Mutations in a nanobody modelled against a gammaproteobacterial nucleoside deaminase

Target, a nucleoside deaminase from Gammaproteobacteria: PARRPFGAVLVRNDEIVAESVNTFHLSGDPTAHAELNAVRDLAARLGSAVLRECVIYASGQPCPMCLSALYLTGVREVFFANSN

Starting nanobody (numbered sequentially, as is the target): QVQLVESGGGLVQAGGSLRLSCAASRSTFIIITMGWYRQAPGKQRELVADIFGLSTTNYADSVKGRFTIARDNAKNTAYLQMNSLKPEDTAVYYCNAEVARRGLEELWGQGTQVTVSS

This is the structural model for those sequences.
Amino acid sequence: PARRPFGAVLVRNDEIVAESVNTFHLSGDPTAHAELNAVRDLAARLGSAVLRECVIYASGQPCPMCLSALYLTGVREVFFANSN
Amino acid sequence: QVQLVESGGGLVQAGGSLRLSCAASRSTFIIITMGWYRQAPGKQRELVADIFGLSTTNYADSVKGRFTIARDNAKNTAYLQMNSLKPEDTAVYYCNAEVARRGLEELWGQGTQVTVSS
Repeated sequence: PARRPFGAVLVRNDEIVAESVNTFHLSGDPTAHAELNAVRDLAARLGSAVLRECVIYASGQPCPMCLSALYLTGVREVFFANSN
Repeated sequence: QVQLVESGGGLVQAGGSLRLSCAASRSTFIIITMGWYRQAPGKQRELVADIFGLSTTNYADSVKGRFTIARDNAKNTAYLQMNSLKPEDTAVYYCNAEVARRGLEELWGQGTQVTVSS
């Protein structure tokens, strides 16, 4: 199929600072969406305050769970790329 | 204004290889997606391959195993390695990018001809 795995990137100061894909197939965790993984990864590495400086780009429209997480953490803006 | 500069097309015998390059002419923005579409005469433009972020790749079924996409983020450049070329790969190949510029903005290259002779 032509569709890529669902992905997400966090951008701060014009640099990609985190990137993740959906990992449900690896962990069995149905909430392991790309956006949530990216947020968790960045927070663990650089602290959660940094998320307020970030914009997130997802490869498709984020689900309500991921949008709520982005709101909670203060990510500045959310954009998504067109899927095939 | 940002432009995509394509290179690497040409004429090649079936079974041969070509490497396409696509570079953003200015590097003051973040490229979220880069990739290639191709269009043969009389056909619709189709996705060949793209890369989302730094490592998330996608390929059309017709090119899997033969083509490889990669990006050099420091140079804002993507490369498409095309191996085991077939006459049906003949098309104009267009670079496409989505850039982070007050949201997502789509850019297209002017196209490069790839011709594979039998």

All structures and outcomes were computed, so statements about binding reflect predicted interface quality and were not tested experimentally.

Mutant 1. The starting nanobody received F to L at position 52, G to I at 53 and N to R at 58, all in CDR2. F52 had packed against target R4, G7, A8, V9, A58 and S59. G53 had grazed target V9, I16 and E19, and N58 had rested on target R4. The predicted effect was strongly negative, and no reliable pose emerged. Crowding at 53 or repulsion between the arginines could have contributed.

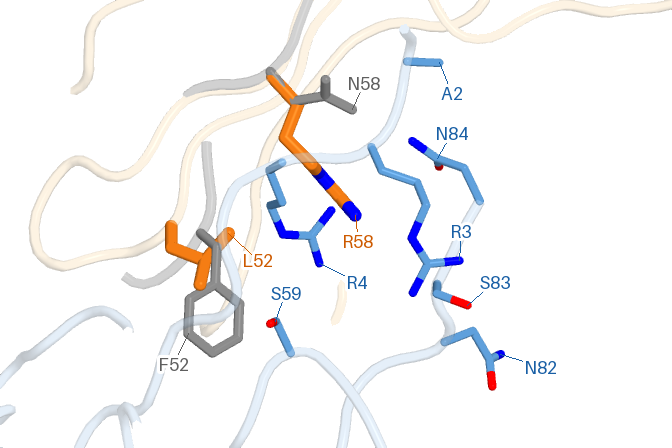
F to L at 52 and N to R at 58 near target R3, R4 and S59, overlaid on the earlier pose, with old side chains gray, new ones orange and target residues blue. Here and below, any dashes link polar atoms that lie close in one sampled model; the description keeps to bonds found in a majority of the models.

Mutant 2. Again from the start, I became L at position 32 (CDR1) and E became H at 98 (CDR3). I32 had lain against target V9 and Y57, while E98 had only brushed target A81. The pair was predicted to destabilize the complex. Without a dependable pose, the loss could not be traced to either the reshaped hydrophobic side chain or the removed charge.

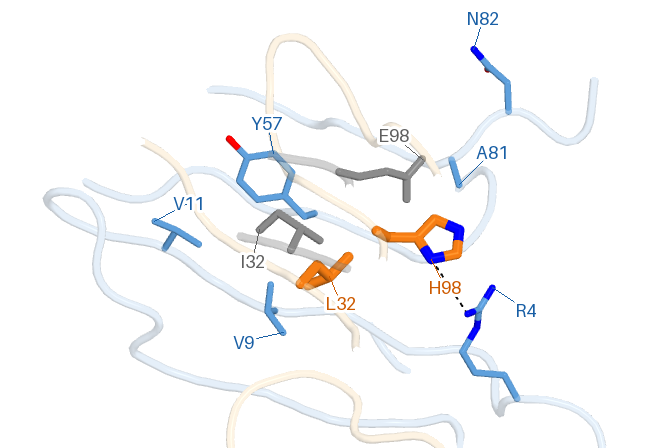
I to L at 32 and E to H at 98, with target V9, Y57 and A81.

Mutant 3. I to L at position 32 was combined with L to V at 54, where leucine had packed on target I16 and formed a backbone hydrogen bond to target E19. The predicted effect was negative, with the placement uncertain. Sharing L32 with mutant 2 suggested that it suited the starting arrangement poorly, although the shorter valine might also have lost reach.

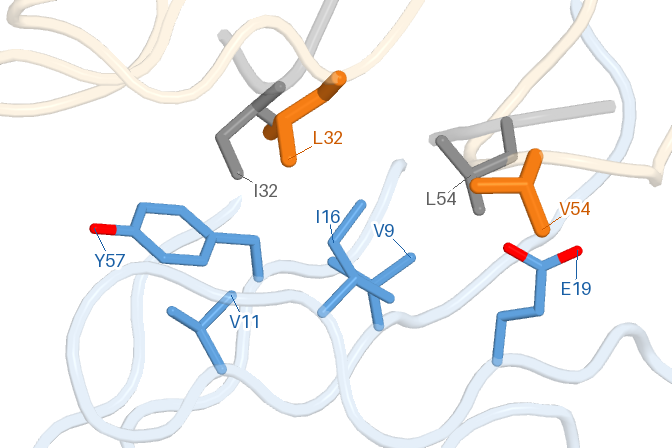
I to L at 32 and L to V at 54, with target V9, I16 and E19.

Mutant 4. This mutant carried T to R at position 33 (CDR1) and G to D at 103 (CDR3). T33 had made marginal contact with target R4, and G103 with target Y57 and F79. The predicted effect was neutral, and the starting design was kept. R33 packed against target R4 and D103 against target F79, but the adjacent positive charges may have offset the added packing.

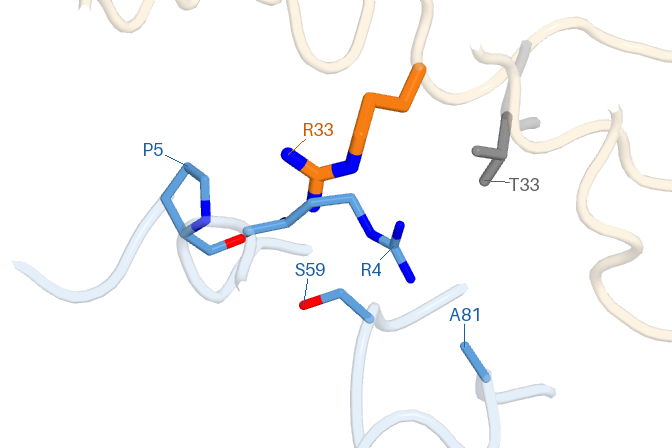
T to R at 33, with target R4 and P5.

Mutant 5. T to I at position 33, beside target R4, accompanied F to D at 52, the ring lying across target G7 to V9. These mutations were predicted to destabilize the complex and gave no trustworthy pose. Burying a carboxylate against a largely nonpolar surface is costly, which offered a plausible explanation.

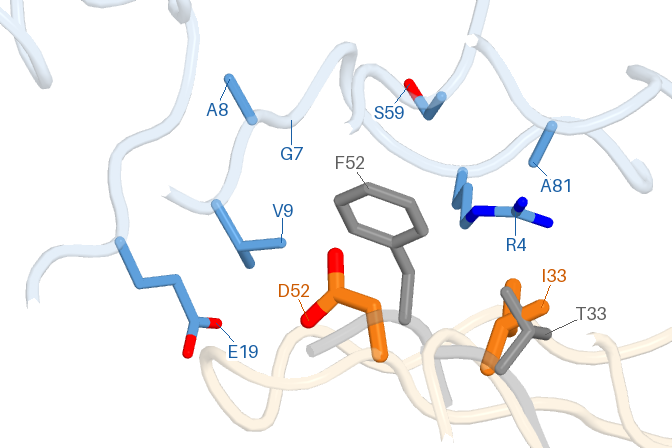
F to D at 52 and T to I at 33, overlaid on the earlier pose near target R4, A8 and V9.

Mutant 6. The mutations were S to G at position 55, whose serine had hydrogen-bonded to target E19, and G to A at 103, at the edge of target Y57 and F79. Predicted stability was essentially unchanged. Neither new residue held a steady contact, and the pose shifted, taking F52 off target A8. G53 gained a backbone hydrogen bond to target E19 and L54 packed on target A18 and E19, perhaps compensating for the serine.

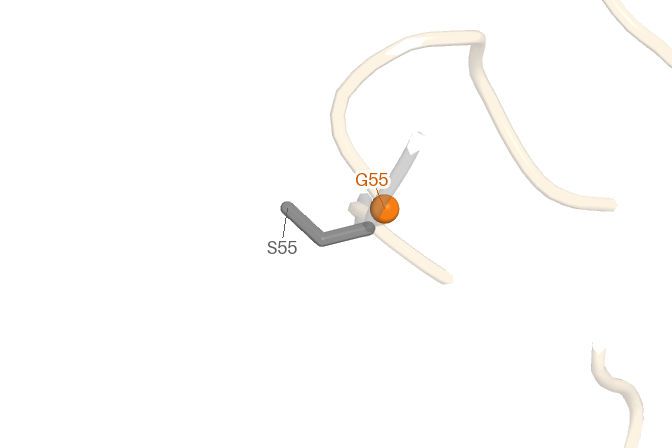
S to G at 55, with the old binder overlaid on the new pose and no target residue near enough to draw.

Mutant 7. I to Y at position 30 (CDR1) was paired with F to Y at 52. I30 had packed against target V11, D14 and I16, and F52 against the patch around target A8 and S59. A large negative effect was predicted, and the nanobody could not be placed reliably. Both side chains grew, possibly beyond the available space.

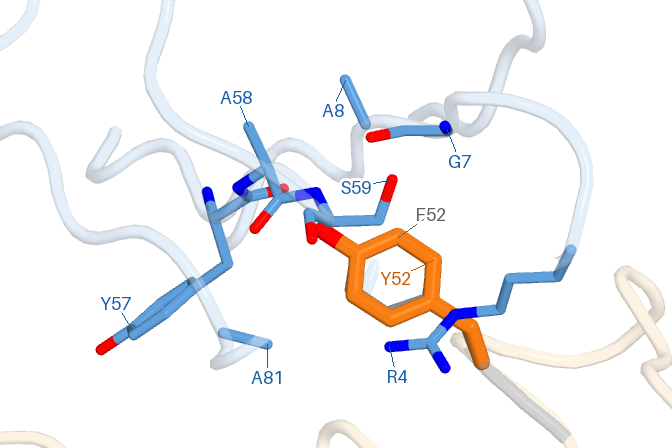
F to Y at 52, overlaid on the earlier pose near target G7, A8 and S59.

Mutant 8. Here I became F at position 32, G became R at 53 and N became M at 58. I32 had contacted target V9 and Y57, G53 had skirted target V9, I16 and E19, and N58 had touched target R4. The combination was predicted to destabilize the complex severely, leaving no credible pose. As in mutant 1, a bulky replacement for glycine might have kept CDR2 from approaching the target's strands.

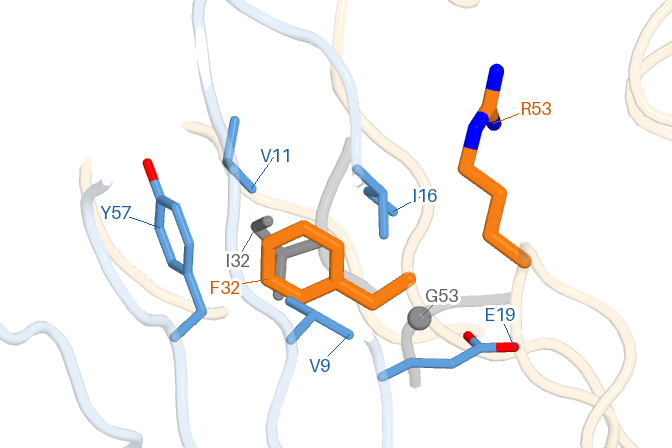
I to F at 32 and G to R at 53, with target V9, E19 and Y57.

Mutant 9. T to I at position 57 (CDR2) came with L to Y at 104 (CDR3). T57 had hardly reached target P5, whereas L104 had packed on target Y57 and A81. The predicted effect was negligible. I57 made no lasting contact. Y104 additionally covered target A58, F79 and F80 and hydrogen-bonded to the A58 backbone. The site evidently had room for a ring, but the contacts did not explain the absence of a gain.

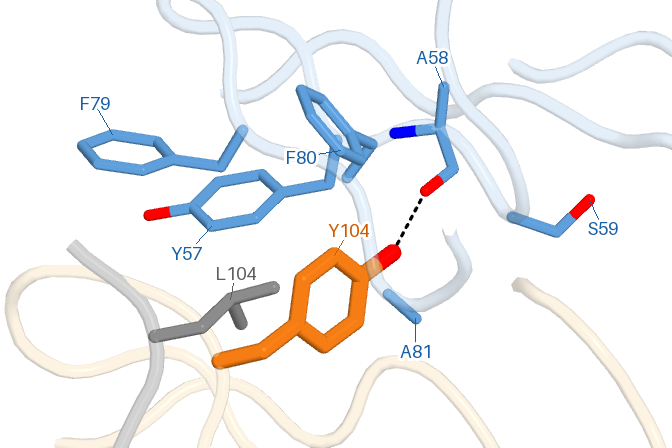
L to Y at 104, with target Y57, A58, F79, F80 and A81.

Mutant 10. L to F at position 54, against target I16 and E19, was joined by N to E at 58, against target R4. The pair was predicted to leave stability about the same. F54 preserved the leucine's contacts, and E58 formed a salt bridge with target R4 while packing along A2 to R4. F52 also reached target A81, and E98 hydrogen-bonded to the target N82 backbone. The charge pair may have been too exposed to add much.

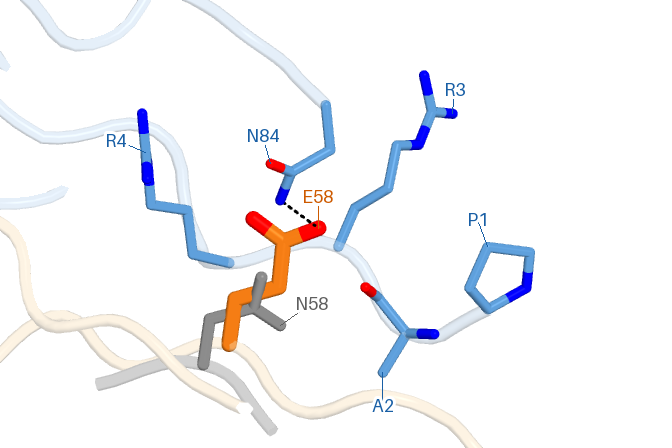
N to E at 58, with target A2, R3 and R4.

Mutant 11. The nanobody received I to Y at position 32, F to H at 52 and S to Y at 55. These residues had respectively engaged target V9 and Y57, the patch around target A8, and target E19. The predicted effect was markedly negative, and no pose was well supported. Added bulk at 32 and 55 and polarity at 52 were all possible causes.

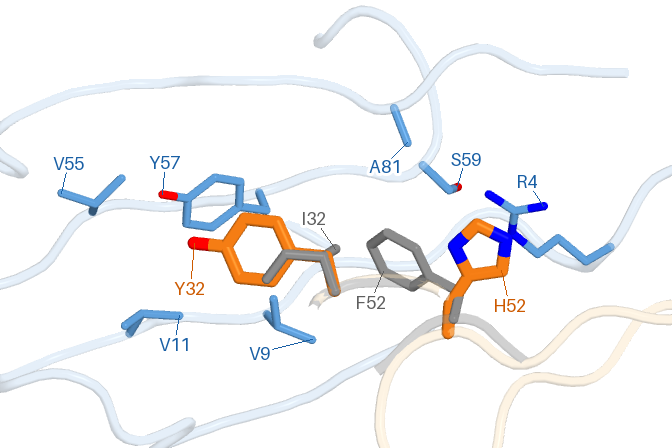
F to H at 52 and I to Y at 32, overlaid on the earlier pose near target V9, Y57 and S59.

Mutant 12. I to F at position 30, which had rested on target V11, D14 and I16, was tested with G to H at 103, bordering target Y57 and F79. Destabilization was predicted, without a reliable binding geometry. Together with mutant 7, this hinted that position 30 had little room for an aromatic ring, though neither isolated that mutation.

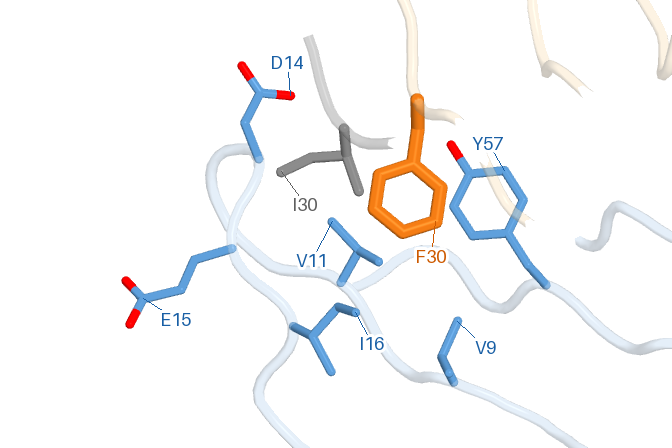
I to F at 30, with target V11, D14 and I16.

Mutant 13. I to P at position 32 and L to G at 54 replaced side chains that had packed on target V9 and Y57 and on target I16, respectively. They were predicted to destabilize the complex greatly, and the pose was unresolved. Both reduced hydrophobic surface, and proline and glycine could also have altered the loop backbones.

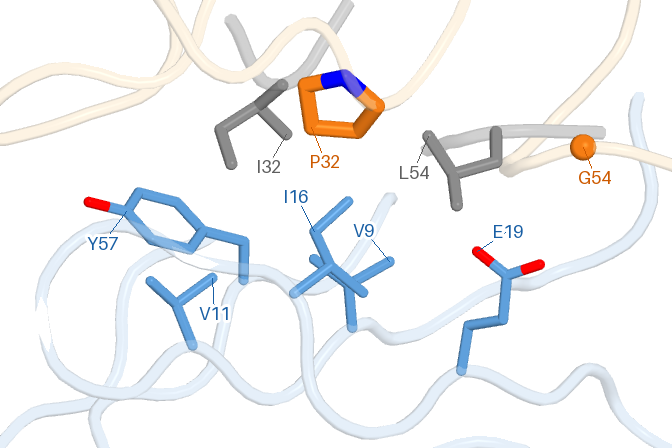
I to P at 32 and L to G at 54, with target V9, I16 and Y57.

Mutant 14. CDR2 received D to H at position 50, T to V at 56 and N to D at 58. D50 had formed a salt bridge with target R4, T56 had packed on target P5, and N58 on target R4. The net predicted effect was neutral. H50 and D58 had no persistent contacts, but V56 met target F6 and L54 packed on target E19. The new packing may have balanced the lost salt bridge.

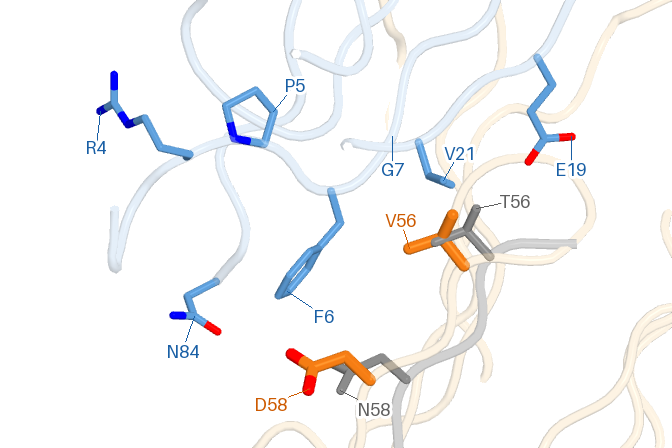
N to D at 58 and T to V at 56, with target R4, P5 and F6.

Mutant 15. F to Y at position 52, over target G7 to V9, was combined with T to P at 57, at the fringe of target P5. The predicted effect was negative, and no convincing pose was found. The tyrosine hydroxyl, also present in mutant 7, may have fitted poorly, or proline may have distorted CDR2.

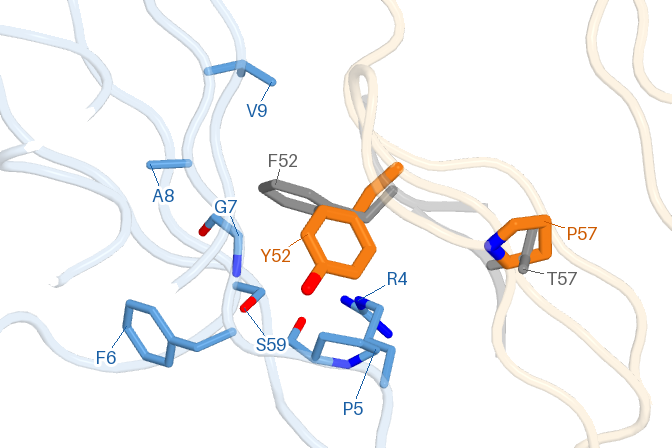
F to Y at 52 and T to P at 57, overlaid on the earlier pose near target P5, G7 and A8.

Mutant 16. F to V at position 52 was paired with G to D at 103. F52 had spanned target R4, G7 to V9, A58 and S59, and G103 had grazed target Y57 and F79. This mutant was predicted to stabilize the complex and became the best design so far. The pose shifted: V52, I32 and T33 packed on target F6, L47 on target R4, and D103 on target F79. The compact valine may have made room for the target's ring, which leucine had not evidently done in mutant 1. Since D103 had appeared in the neutral mutant 4, V52 was the likelier contributor, though it was not tested alone.

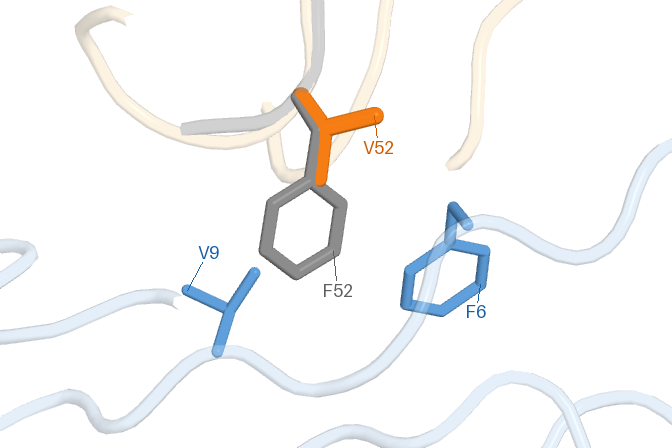
F to V at 52, with the old binder overlaid on the new pose beside target F6 and V9.

Mutant 17. Mutant 16 received I to V at position 30 and L to A at 104. I30 had contacted target V11, D14 and I16, and L104 now lay against target F6, Y57, F80 and A81. A strongly negative effect was predicted, with no dependable pose, so both mutations were set aside. Trimming both hydrophobic contacts may have left too little packing in this background.

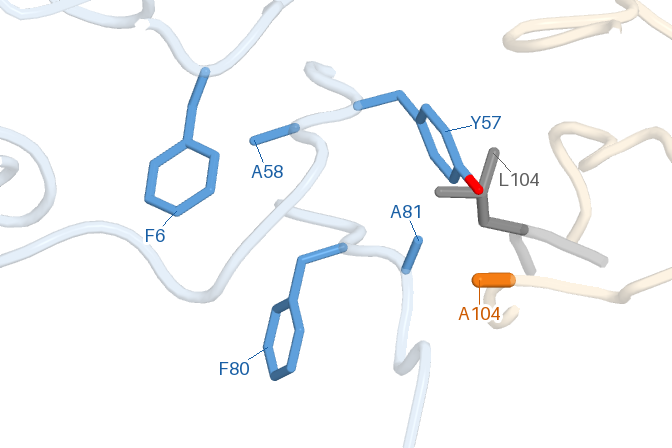
L to A at 104, with target F6, Y57, F80 and A81.

Mutant 18. Again from mutant 16, I became L at position 32, E became H at 98 and L became A at 104. I32 had packed on target F6, V9 and Y57, and L104 on target F6, Y57, F80 and A81. E98 had touched target F6 and formed a salt bridge with target R3. The predicted effect was positive, making this the best design so far. L32 retained the isoleucine's contacts, H98 touched only F6, and A104 gave up Y57. V52 gained target E19 and V21, and T56 hydrogen-bonded to E19. Meanwhile L47 left target R4, E106 left target R3, and R102 lost a backbone hydrogen bond to target Y57. Closer seating of CDR2 may have outweighed these losses. All three mutations had appeared in destabilized mutants, suggesting that their effects depended on the surrounding residues.

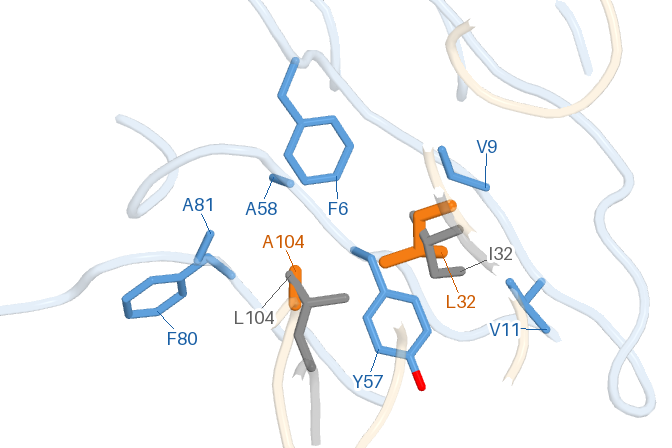
L to A at 104 and I to L at 32, with target F6, V9, Y57 and A81.

Mutant 19. Mutant 18 received I to V at position 30, against target V11, D14 and I16, and N to G at 58, which had been touching target R3. The pair was predicted to stabilize the complex and was retained. V30 kept the same partners, while G58 had no stable contact. T56 gained packing on target V21, and L32 lost target F6. Glycine may have let CDR2 settle, but the contacts did not clearly explain the gain.

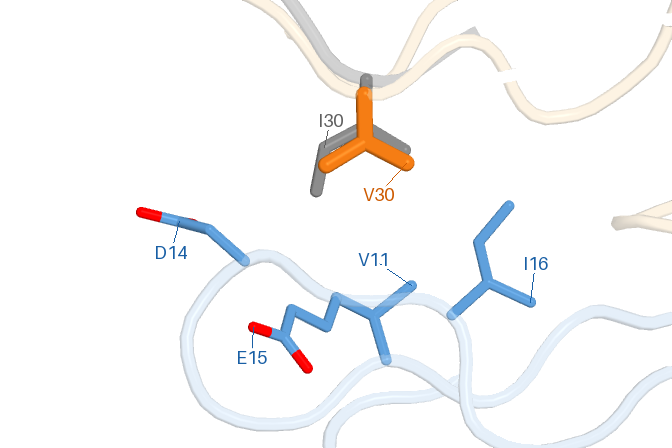
I to V at 30, with target V11, D14 and I16.

Mutant 19 was the best design overall. Its predicted improvement over the start was large, although its interface was modelled with only moderate confidence. It carried V30, L32, V52, G58, H98, D103 and A104.

Final nanobody: QVQLVESGGGLVQAGGSLRLSCAASRSTFVILTMGWYRQAPGKQRELVADIVGLSTTGYADSVKGRFTIARDNAKNTAYLQMNSLKPEDTAVYYCNAHVARRDAEELWGQGTQVTVSS

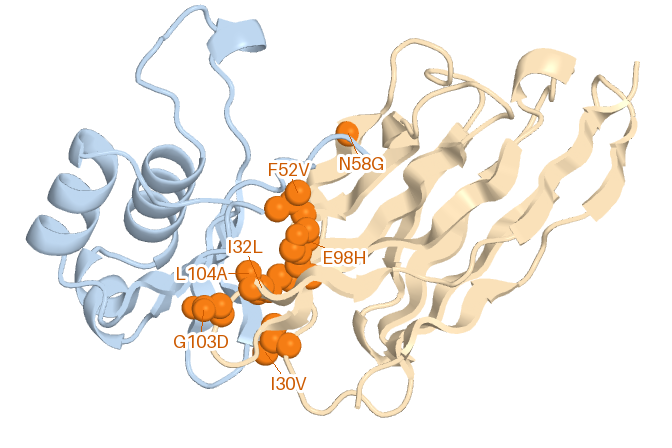
The final complex, with the target pale blue, the nanobody pale orange and side chains differing from the start shown as orange spheres.

The predictions favored modestly sized aliphatic side chains against the target's strands: binder V30 on V11, I16 and the adjoining D14, L32 on V9 and Y57, L54 on I16, and A100 on Y57. Target F6, in a loop, was best accommodated by a compact valine at binder position 52, together with T33, H98 and A104. Target E19 was met by hydrogen bonds from the binder's backbone at 54 to 56 and from the small hydroxyl residues S55 and T56. Binder D50 paired with target R4, although mutant 14 suggested that this bridge was replaceable, and position 58 needed no side chain.

The predictions disfavored mutants with aromatic rings at binder positions 30 or 32, bulky residues at 53, polar or charged residues at 52, or proline at 32 or 57, always in combination with other mutations. Extra contacts at 58 or 104 brought no predicted gain in the starting pose, and the favored designs instead combined smaller side chains with packing around target F6.